User: A leucine in a loop, with aspartates and aromatics for neighbors, stands out on this target, a UspA domain-containing protein from Actinomycetota. A nanobody is modelled against that site.
Target: MTRPVLVGWSGSEVSNRAVEVAAGFAERRGVALRVVLGWDFLDQPGYEFDPQITPEKVQKTLERAVVAVRERHPSVLITCEALMGWAPAVVTEAAEFADLLVLGRSDKTKGHFGDWSPDVLVRRVRVPVVYVP
Starting nanobody: QVQLQESGGGLVQAGGSLRLSCAASGNISGIKGMGWYRQAPGKEREFVAAIVTDGTTFYADSVKGRFTISRDNAKNTVYLQMNSLKPEDTAVYYCASKNFEYWGQGTQVTVSS

Folding the sequences together gives this model.
């Protein structure tokens, strides 16, 4: 079983671009694409805060986000999973089983997202990382 | 423009209780949810509890039944009542707003056996 291309999705426009780029890599390599969303009740996808959020709603949101990507890349097996947890840790752990990690590069000013910086991630993951602008 | 300040941490014996406070100041009108995260030495940061402006609460499984989150809107303060503390609860506790727009500096909780 070949290792998939892994991409992190957060509901941002840059993460949407990252999924598209990752689908292209998976297509060219002849491997699956795994899309993961690390989330929790204070870190929901998108900007709307849903006080009635459930894991099922989050998974549905992620599945909707990849519909168009599947249509554009019908030969790529795309799986997606919303995993509750600290998003950098979720993605780092998933990367252990990946061939390549793709992430959106965002201009974030809050300390929480510093865990996604190239300097931090090079110490945490053992696979190549591609940052999509 | 918003500051979050934690207080109430300290050293406590296993089985004991602590109450953490997170006071919000500045332009707080847009904050719809606040809550607590914790990070133990050598471990990843983890979600503990959250409360939204309509009063809905969320808890990590590891703290359900032992911790209670509440909000005093007049004081713009969120509380975490921690009962039946265990050594595994030892961590720095951080207050955060929705989507991590604002974070506090953290307060240390140490639970001795």
């Amino acid at each position: 079983m070949t290792r998939p291309v892994l991409v992190g999705w957060s509901g941002s426009e840059v993460s949407n671009r990252a999924v598209e780029v990752a689908a292209g890599f998976a297509e060219r390599r002849g491997v699956a694409l795994r899309v993961v969303l690390g989330w929790d009740f204070l870190d929901q996808p998108g900007y709307e805060f849903d006080p009635q959020i459930t894991p099922e709603k989050v998974q549905k949101t992620l599945e909707r986000a990849v519909v168009a990507v599947r249509e554009r890349h019908p030969s790529v097996l795309i799986t997606c999973e919303a995993l509750m947890g600290w998003a950098p840790a979720v993605v780092t752990e998933a990367a252990e089983f990946a061939d390549l990690l793709v992430l959106g590069r965002s201009d974030k000013t809050k300390g929480h997202f510093g865990d996604w910086s190239p300097d931090v991630l090079v110490r945490r993951v053992r696979v190549p990382v591609v940052y999509v602008p | 423009q918003v500051q979050l300040q934690e207080s109430g941490g300290g050293l406590v014996q296993a089985g004991g209780s602590l109450r953490l406070s997170c006071a919000a100041s500045g332009n707080i009108s847009g904050i719809k949810g606040m809550g607590w995260y914790r990070q133990a030495p050598g471990k990843e940061r983890e979600f503990v509890a959250a409360i939204v402006t309509d009063g809905t609460t969320f808890y990590a499984d590891s703290v359900k039944g032992r911790f209670t989150i509440s909000r005093d809107n007049a004081k713009n303060t969120v509380y975490l009542q921690m009962n039946s503390l265990k050594p595994e609860d030892t961590a720095v506790y951080y207050c955060a707003s929705k989507n991590f727009e604002y974070w506090g500096q953290g307060t240390q909780v140490t639970v001795s056996s």
How does the starting design sit there?

Expert: First, a caution: structures and binding effects here are all computed, not measured. Residues are numbered sequentially along each chain. The leucine is the target's Leu42. In the model, the binder's Tyr37 and Ala50 pack against it, and Asn99 pairs with it backbone to backbone. Around it, the binder's Phe47 and Phe58 meet target Phe41, Val52 and Lys98 meet Phe49, and Phe100 meets Asp43 and His112. At the edge, the binder's Glu44 forms a salt bridge with target Arg124.

User: Step 1 is G35Y, in CDR1. What does the mutation do?

Expert: It is predicted to be severely damaging, so the starting design remains the working design. Gly35 only grazes target Leu42. With tyrosine there, the model finds no placement it can trust, so there are no new contacts to read. A likely reason is size: glycine has no side chain, and tyrosine's is large.

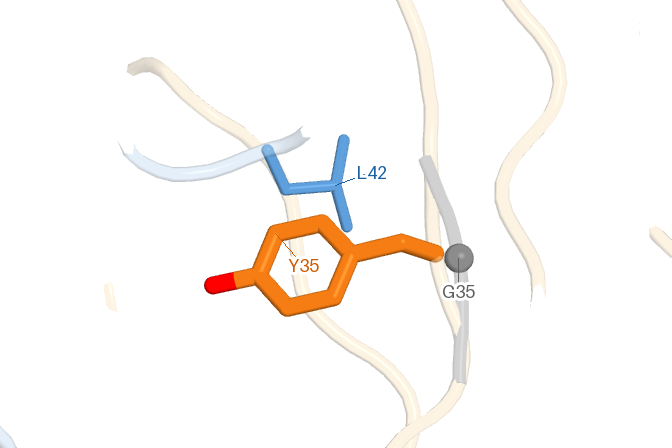
G35Y laid onto the earlier pose, with the old residue in gray, the new one in orange and target Leu42 in blue. Here and below, any dashes link polar atoms that lie close in one sampled model; the text goes by what most predictions agree on, which may be fewer bonds.

User: Step 2 moves to CDR3, with K98R. Does that change much?

Expert: Hardly at all: K98R is predicted to be tolerated, with no clear gain, and the working design keeps its lysine. Both side chains pack against target Phe49. Both are also long and positively charged, which probably explains the similar result.

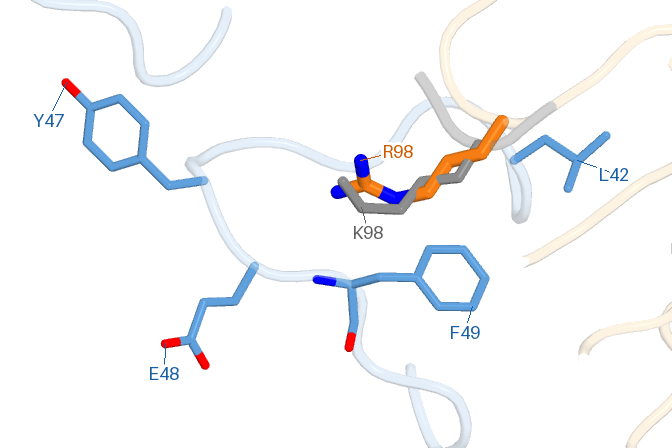
K98R beside target residues Leu42, Tyr47, Glu48 and Phe49.

User: Step 3 tries K98Y at the same position. What happens with an aromatic?

Expert: Computed binding goes down sharply, and Lys98 stays. Its packing on target Phe49 is not replaced by anything readable, because the tyrosine variant has no reliable pose. Since arginine is tolerated here, the loss of positive charge is a plausible cause, with target Glu48 close by.

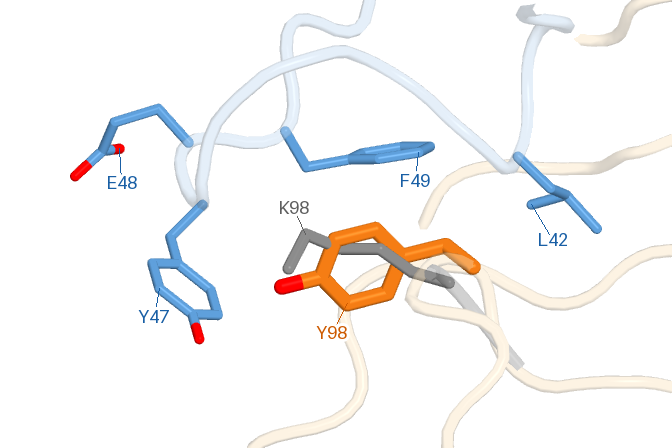
K98Y laid onto the earlier pose, near target residues Leu42, Tyr47, Glu48 and Phe49.

User: Step 4 returns to CDR1 with G35I. How does isoleucine do?

Expert: It underperforms the working design in silico, though by less than tyrosine did, and Gly35 is kept. Again the light touch on target Leu42 gives way to a model without a dependable pose. Isoleucine is greasy, as Leu42 is, so added bulk looks like the likelier problem.

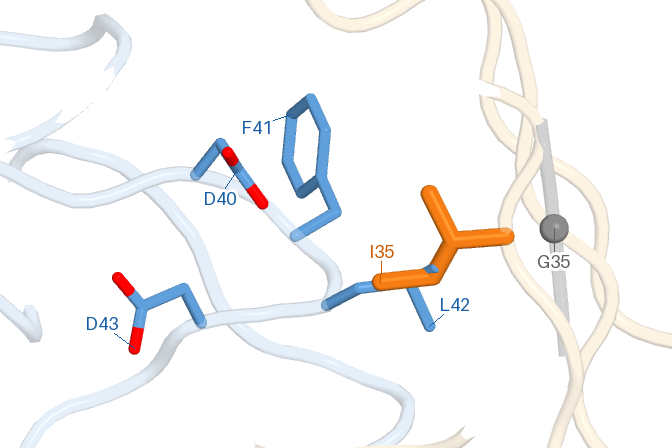
G35I laid onto the earlier pose, near target residues Asp40, Phe41, Leu42 and Asp43.

User: Step 5 is K98D. What does a reversed charge do?

Expert: It is expected to make a much weaker binder, and the working design is unchanged. Lysine's packing on target Phe49 has no trustworthy counterpart in the variant. Aspartate is short and negative, probably a poor match for a spot beside target Glu48.

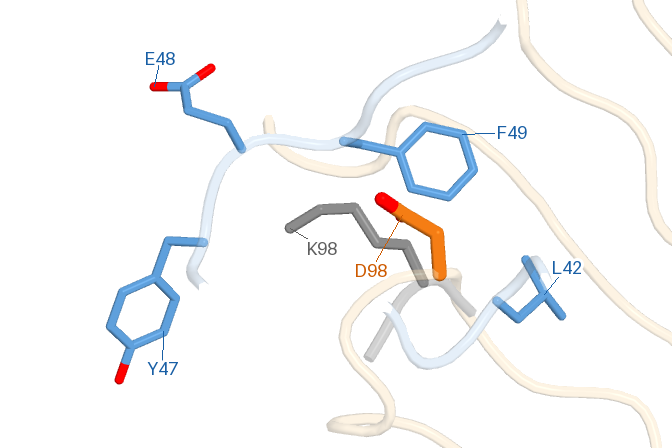
K98D laid onto the earlier pose, near target residues Leu42, Tyr47, Glu48 and Phe49.

User: Step 6 is F100M, also in CDR3. How does methionine compare with phenylalanine?

Expert: F100M outperforms the working design in silico and is carried forward. Phe100 packs on target Asp43 and His112; Met100 keeps only Asp43. Elsewhere, the binder's Phe47 now also reaches target Leu42. Methionine is slimmer and more flexible, which may let the surroundings settle better, but the contacts alone don't prove it.

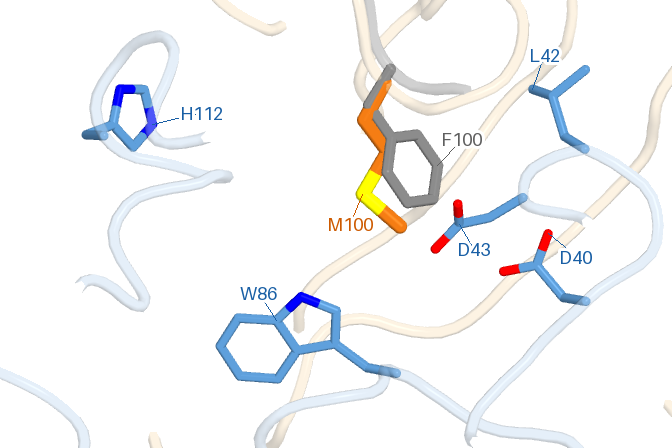
F100M near target residues Asp40, Leu42, Asp43, Trp86 and His112.

User: Step 7 puts F58I into that design, in CDR2. What is the effect?

Expert: Computed binding goes down, so Phe58 stays. It packs on target Phe41 and Ile53, while Ile58 holds only Phe41. The binder's Tyr37 also loses its packing on target Phe113. Isoleucine is greasy but lacks the flat ring, so it probably covers less of this patch.

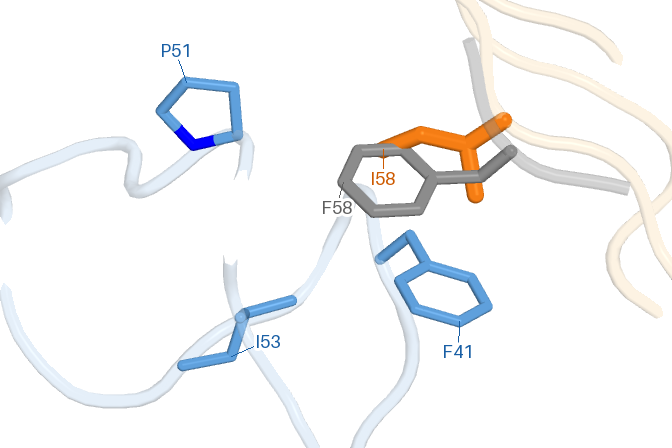
F58I near target residues Phe41, Pro51 and Ile53.

User: Step 8 is F58N. Does a polar side chain work there?

Expert: It is predicted to be tolerated, about level with the working design, which still keeps Phe58. Asn58 holds target Phe41 and gives up Ile53, just as isoleucine does. The contacts therefore don't explain why asparagine fares better than isoleucine.

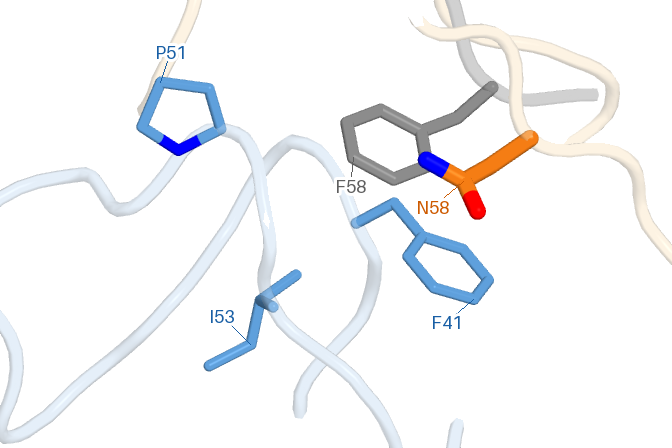
F58N near target residues Phe41, Pro51 and Ile53.

User: Step 9 is D54V, elsewhere in CDR2. What does losing that charge do?

Expert: Very little: computed binding is essentially unchanged, and Asp54 remains. The aspartate brushes target Pro51 and Gln52, and the valine only Pro51. Tyr37 loses target Phe113 as well. With such loose contact at position 54, a small effect is unsurprising.

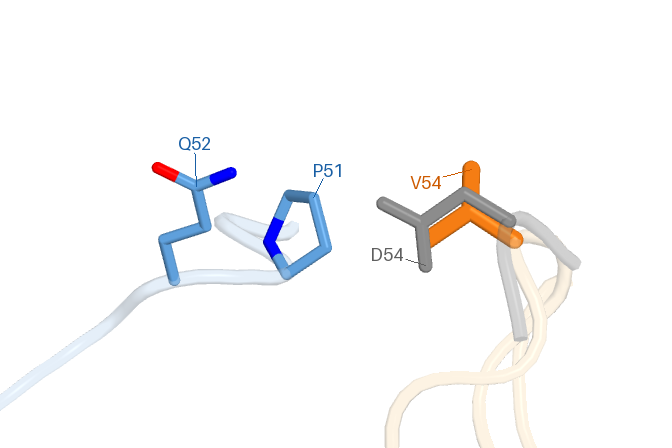
D54V near target residues Pro51 and Gln52.

User: Step 10 is F58Y, which keeps the ring and adds a hydroxyl. How does it fare?

Expert: It is expected to be a weaker binder, and Phe58 stays. Tyr58 still packs on target Phe41 and gains a hydrogen bond to the backbone of Pro51, but it loses Ile53. The binder's Tyr37, Arg45 and Trp103 all lose their packing on target Phe113. One new polar contact probably doesn't repay those losses.

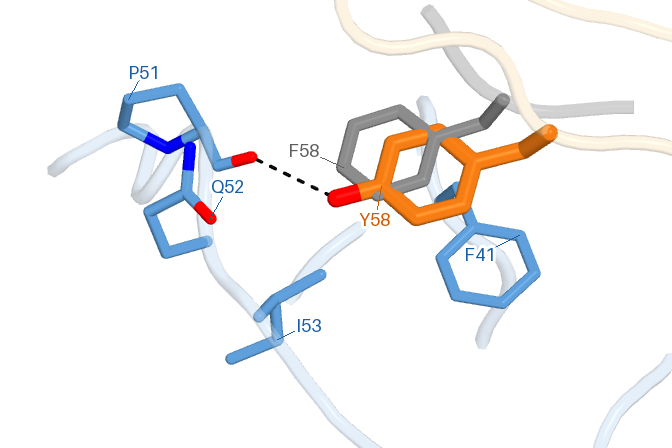
F58Y near target residues Phe41, Pro51, Gln52 and Ile53.

User: Step 11 is F58L. What about leucine?

Expert: F58L is predicted to be badly damaging, and the working design is unchanged. Phenylalanine's contacts with target Phe41 and Ile53 can't be compared with new ones, as the variant lacks a credible pose. As with isoleucine, the missing aromatic ring may matter.

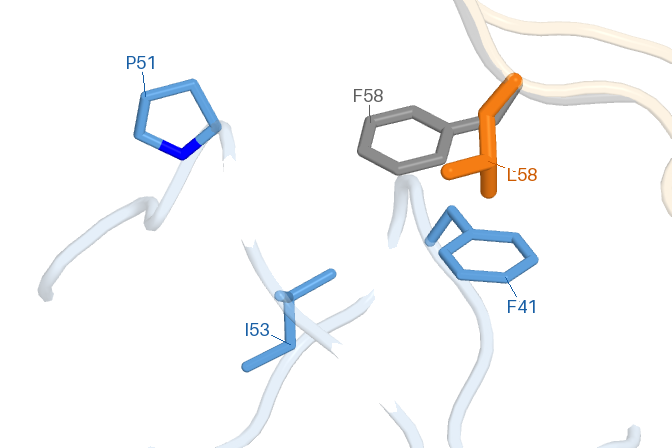
F58L laid onto the earlier pose, near target residues Phe41, Pro51 and Ile53.

User: Step 12 is V52F, again in CDR2. What does the larger side chain do?

Expert: It is predicted to be advantageous, and V52F joins F100M in the working design. Val52 packs on target Phe49 and Pro51; Phe52 keeps Phe49 and exchanges Pro51 for Leu42. Tyr37 loses target Phe113, yet the balance is favorable. A broad aromatic side chain likely suits these two greasy neighbors.

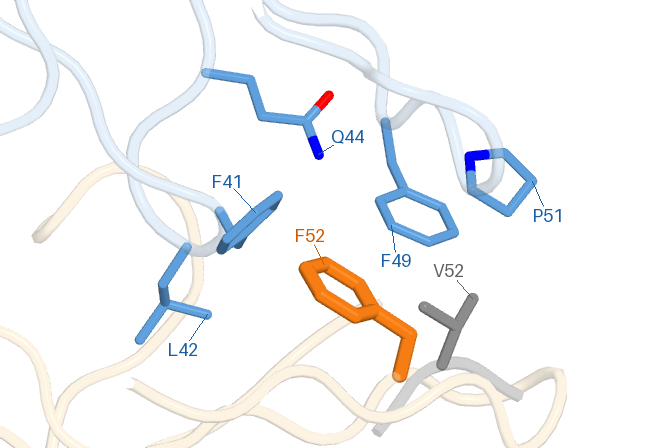
V52F near target residues Phe41, Leu42, Gln44, Phe49 and Pro51.

User: Step 13 is G35D, back in CDR1. Does a smaller, charged residue fit?

Expert: No, computed binding goes down by a wide margin, and Gly35 is retained. Its faint contact with target Leu42 is followed by no pose worth interpreting. Aspartate is smaller than tyrosine or isoleucine, but it still adds a side chain, and its charge probably sits badly near a leucine.

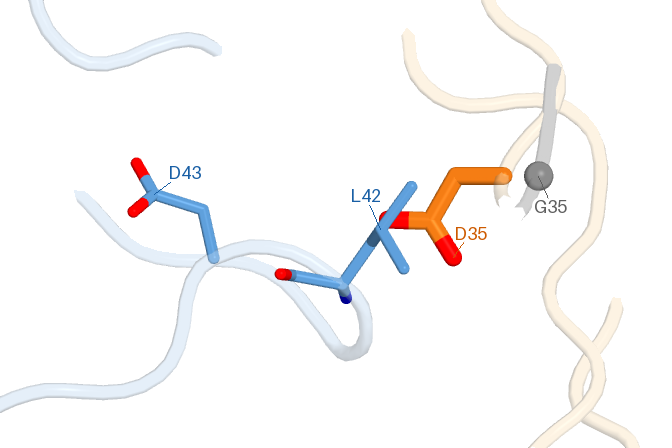
G35D laid onto the earlier pose, near target residues Leu42 and Asp43.

User: Step 14 is I28T, also in CDR1. What changes?

Expert: I28T is expected to make a stronger binder, and it is carried forward with F100M and V52F. Neither Ile28 nor Thr28 has a steady contact with the target. The one gain is at a distance, where the binder's Thr56 now packs on target Phe49. How the mutation would bring that about is not clear from the contacts.

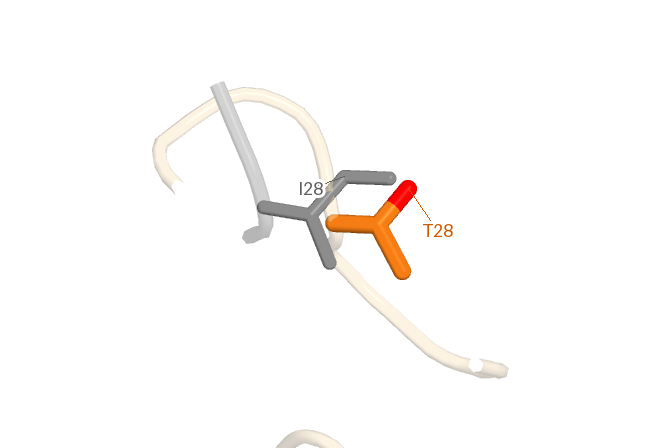
I28T, with no target residue close enough to be drawn.

User: Step 15 tests F58S in this updated design. What does serine do?

Expert: It underperforms heavily in silico, so Phe58 stays. Here Phe58 packs on target Phe41, Pro51 and Ile53, and Ser58 keeps only Phe41. Nearby, the binder's Phe52 picks up Phe41 and Pro51 but drops Leu42, Asp54 gains Pro51, and Thr56 loses Phe49. Serine is probably too small to fill the phenylalanine's place.

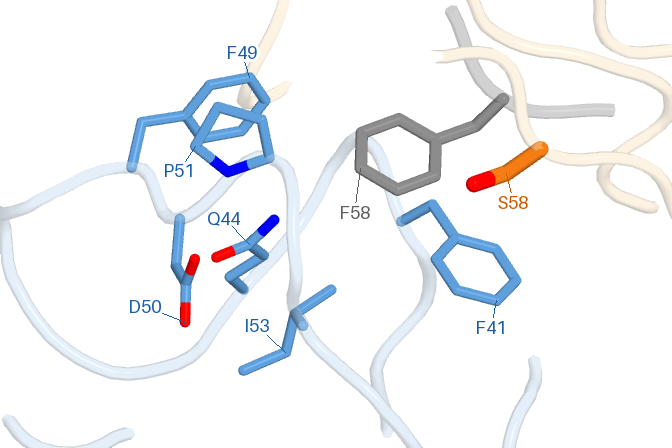
F58S near target residues Phe41, Gln44, Phe49, Asp50, Pro51 and Ile53.

User: Step 16 is E101P, in CDR3. What does proline do there?

Expert: It is predicted to be highly damaging, and the working design keeps Glu101. That glutamate has no steady target contact, and Pro101 merely grazes target Trp86, but the whole pose shifts. Lys98 loses its packing on Phe49 and its hydrogen bond to the backbone of Tyr47, gaining only Leu42, while Asn99 loses its backbone pairing with Leu42. Proline's rigid ring probably reshapes the loop.

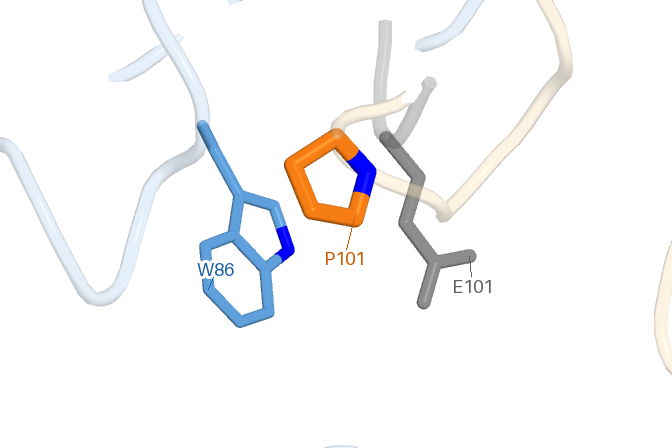
E101P, with the old binder laid onto the new pose, near target Trp86.

User: Which design comes out best overall, and what does this target want from a binder?

Expert: The best is the working design after step 14, the start plus F100M, V52F and I28T. It is predicted to be far better than the start, though its modelled interface is only moderately confident.
Final design: QVQLQESGGGLVQAGGSLRLSCAASGNTSGIKGMGWYRQAPGKEREFVAAIFTDGTTFYADSVKGRFTISRDNAKNTVYLQMNSLKPEDTAVYYCASKNMEYWGQGTQVTVSS

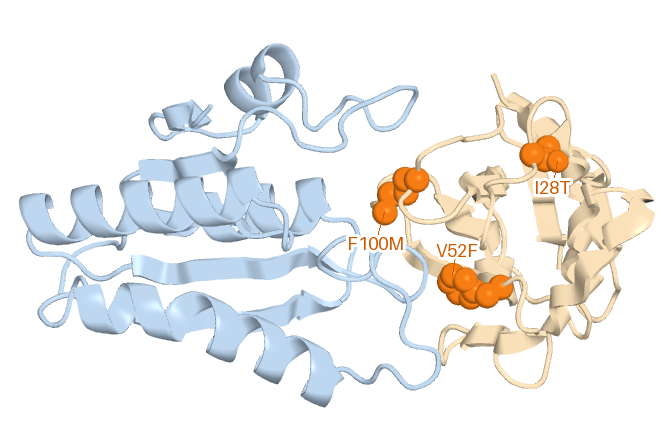
The whole final complex, with the target in pale blue, the binder in pale orange and the side chains that differ from the start as orange spheres.

The predictions favor a greasy center with charged and polar contacts around it. At position 52, a large aromatic beats valine, packing on target Leu42 and Phe49. At 58, phenylalanine is the safest choice: isoleucine, leucine, tyrosine and serine all lose ground, and only asparagine holds level, for reasons that stay unclear. At 98, keep a long, positive side chain, and avoid tyrosine or aspartate. At 100, methionine is preferred to phenylalanine.

Some positions matter without much contact. Position 35 favors glycine, since every side chain tried there hurts. Proline at 101 is best avoided, because it appears to disturb the pairing of Asn99 with Leu42. Threonine at 28 helps, but its benefit is unexplained. The binder's Tyr37, hydrogen-bonded to target Asp40, and Glu44, bridged to Arg124, also support the modelled interface. Neither was varied, so keeping them is a sensible default rather than a tested lesson.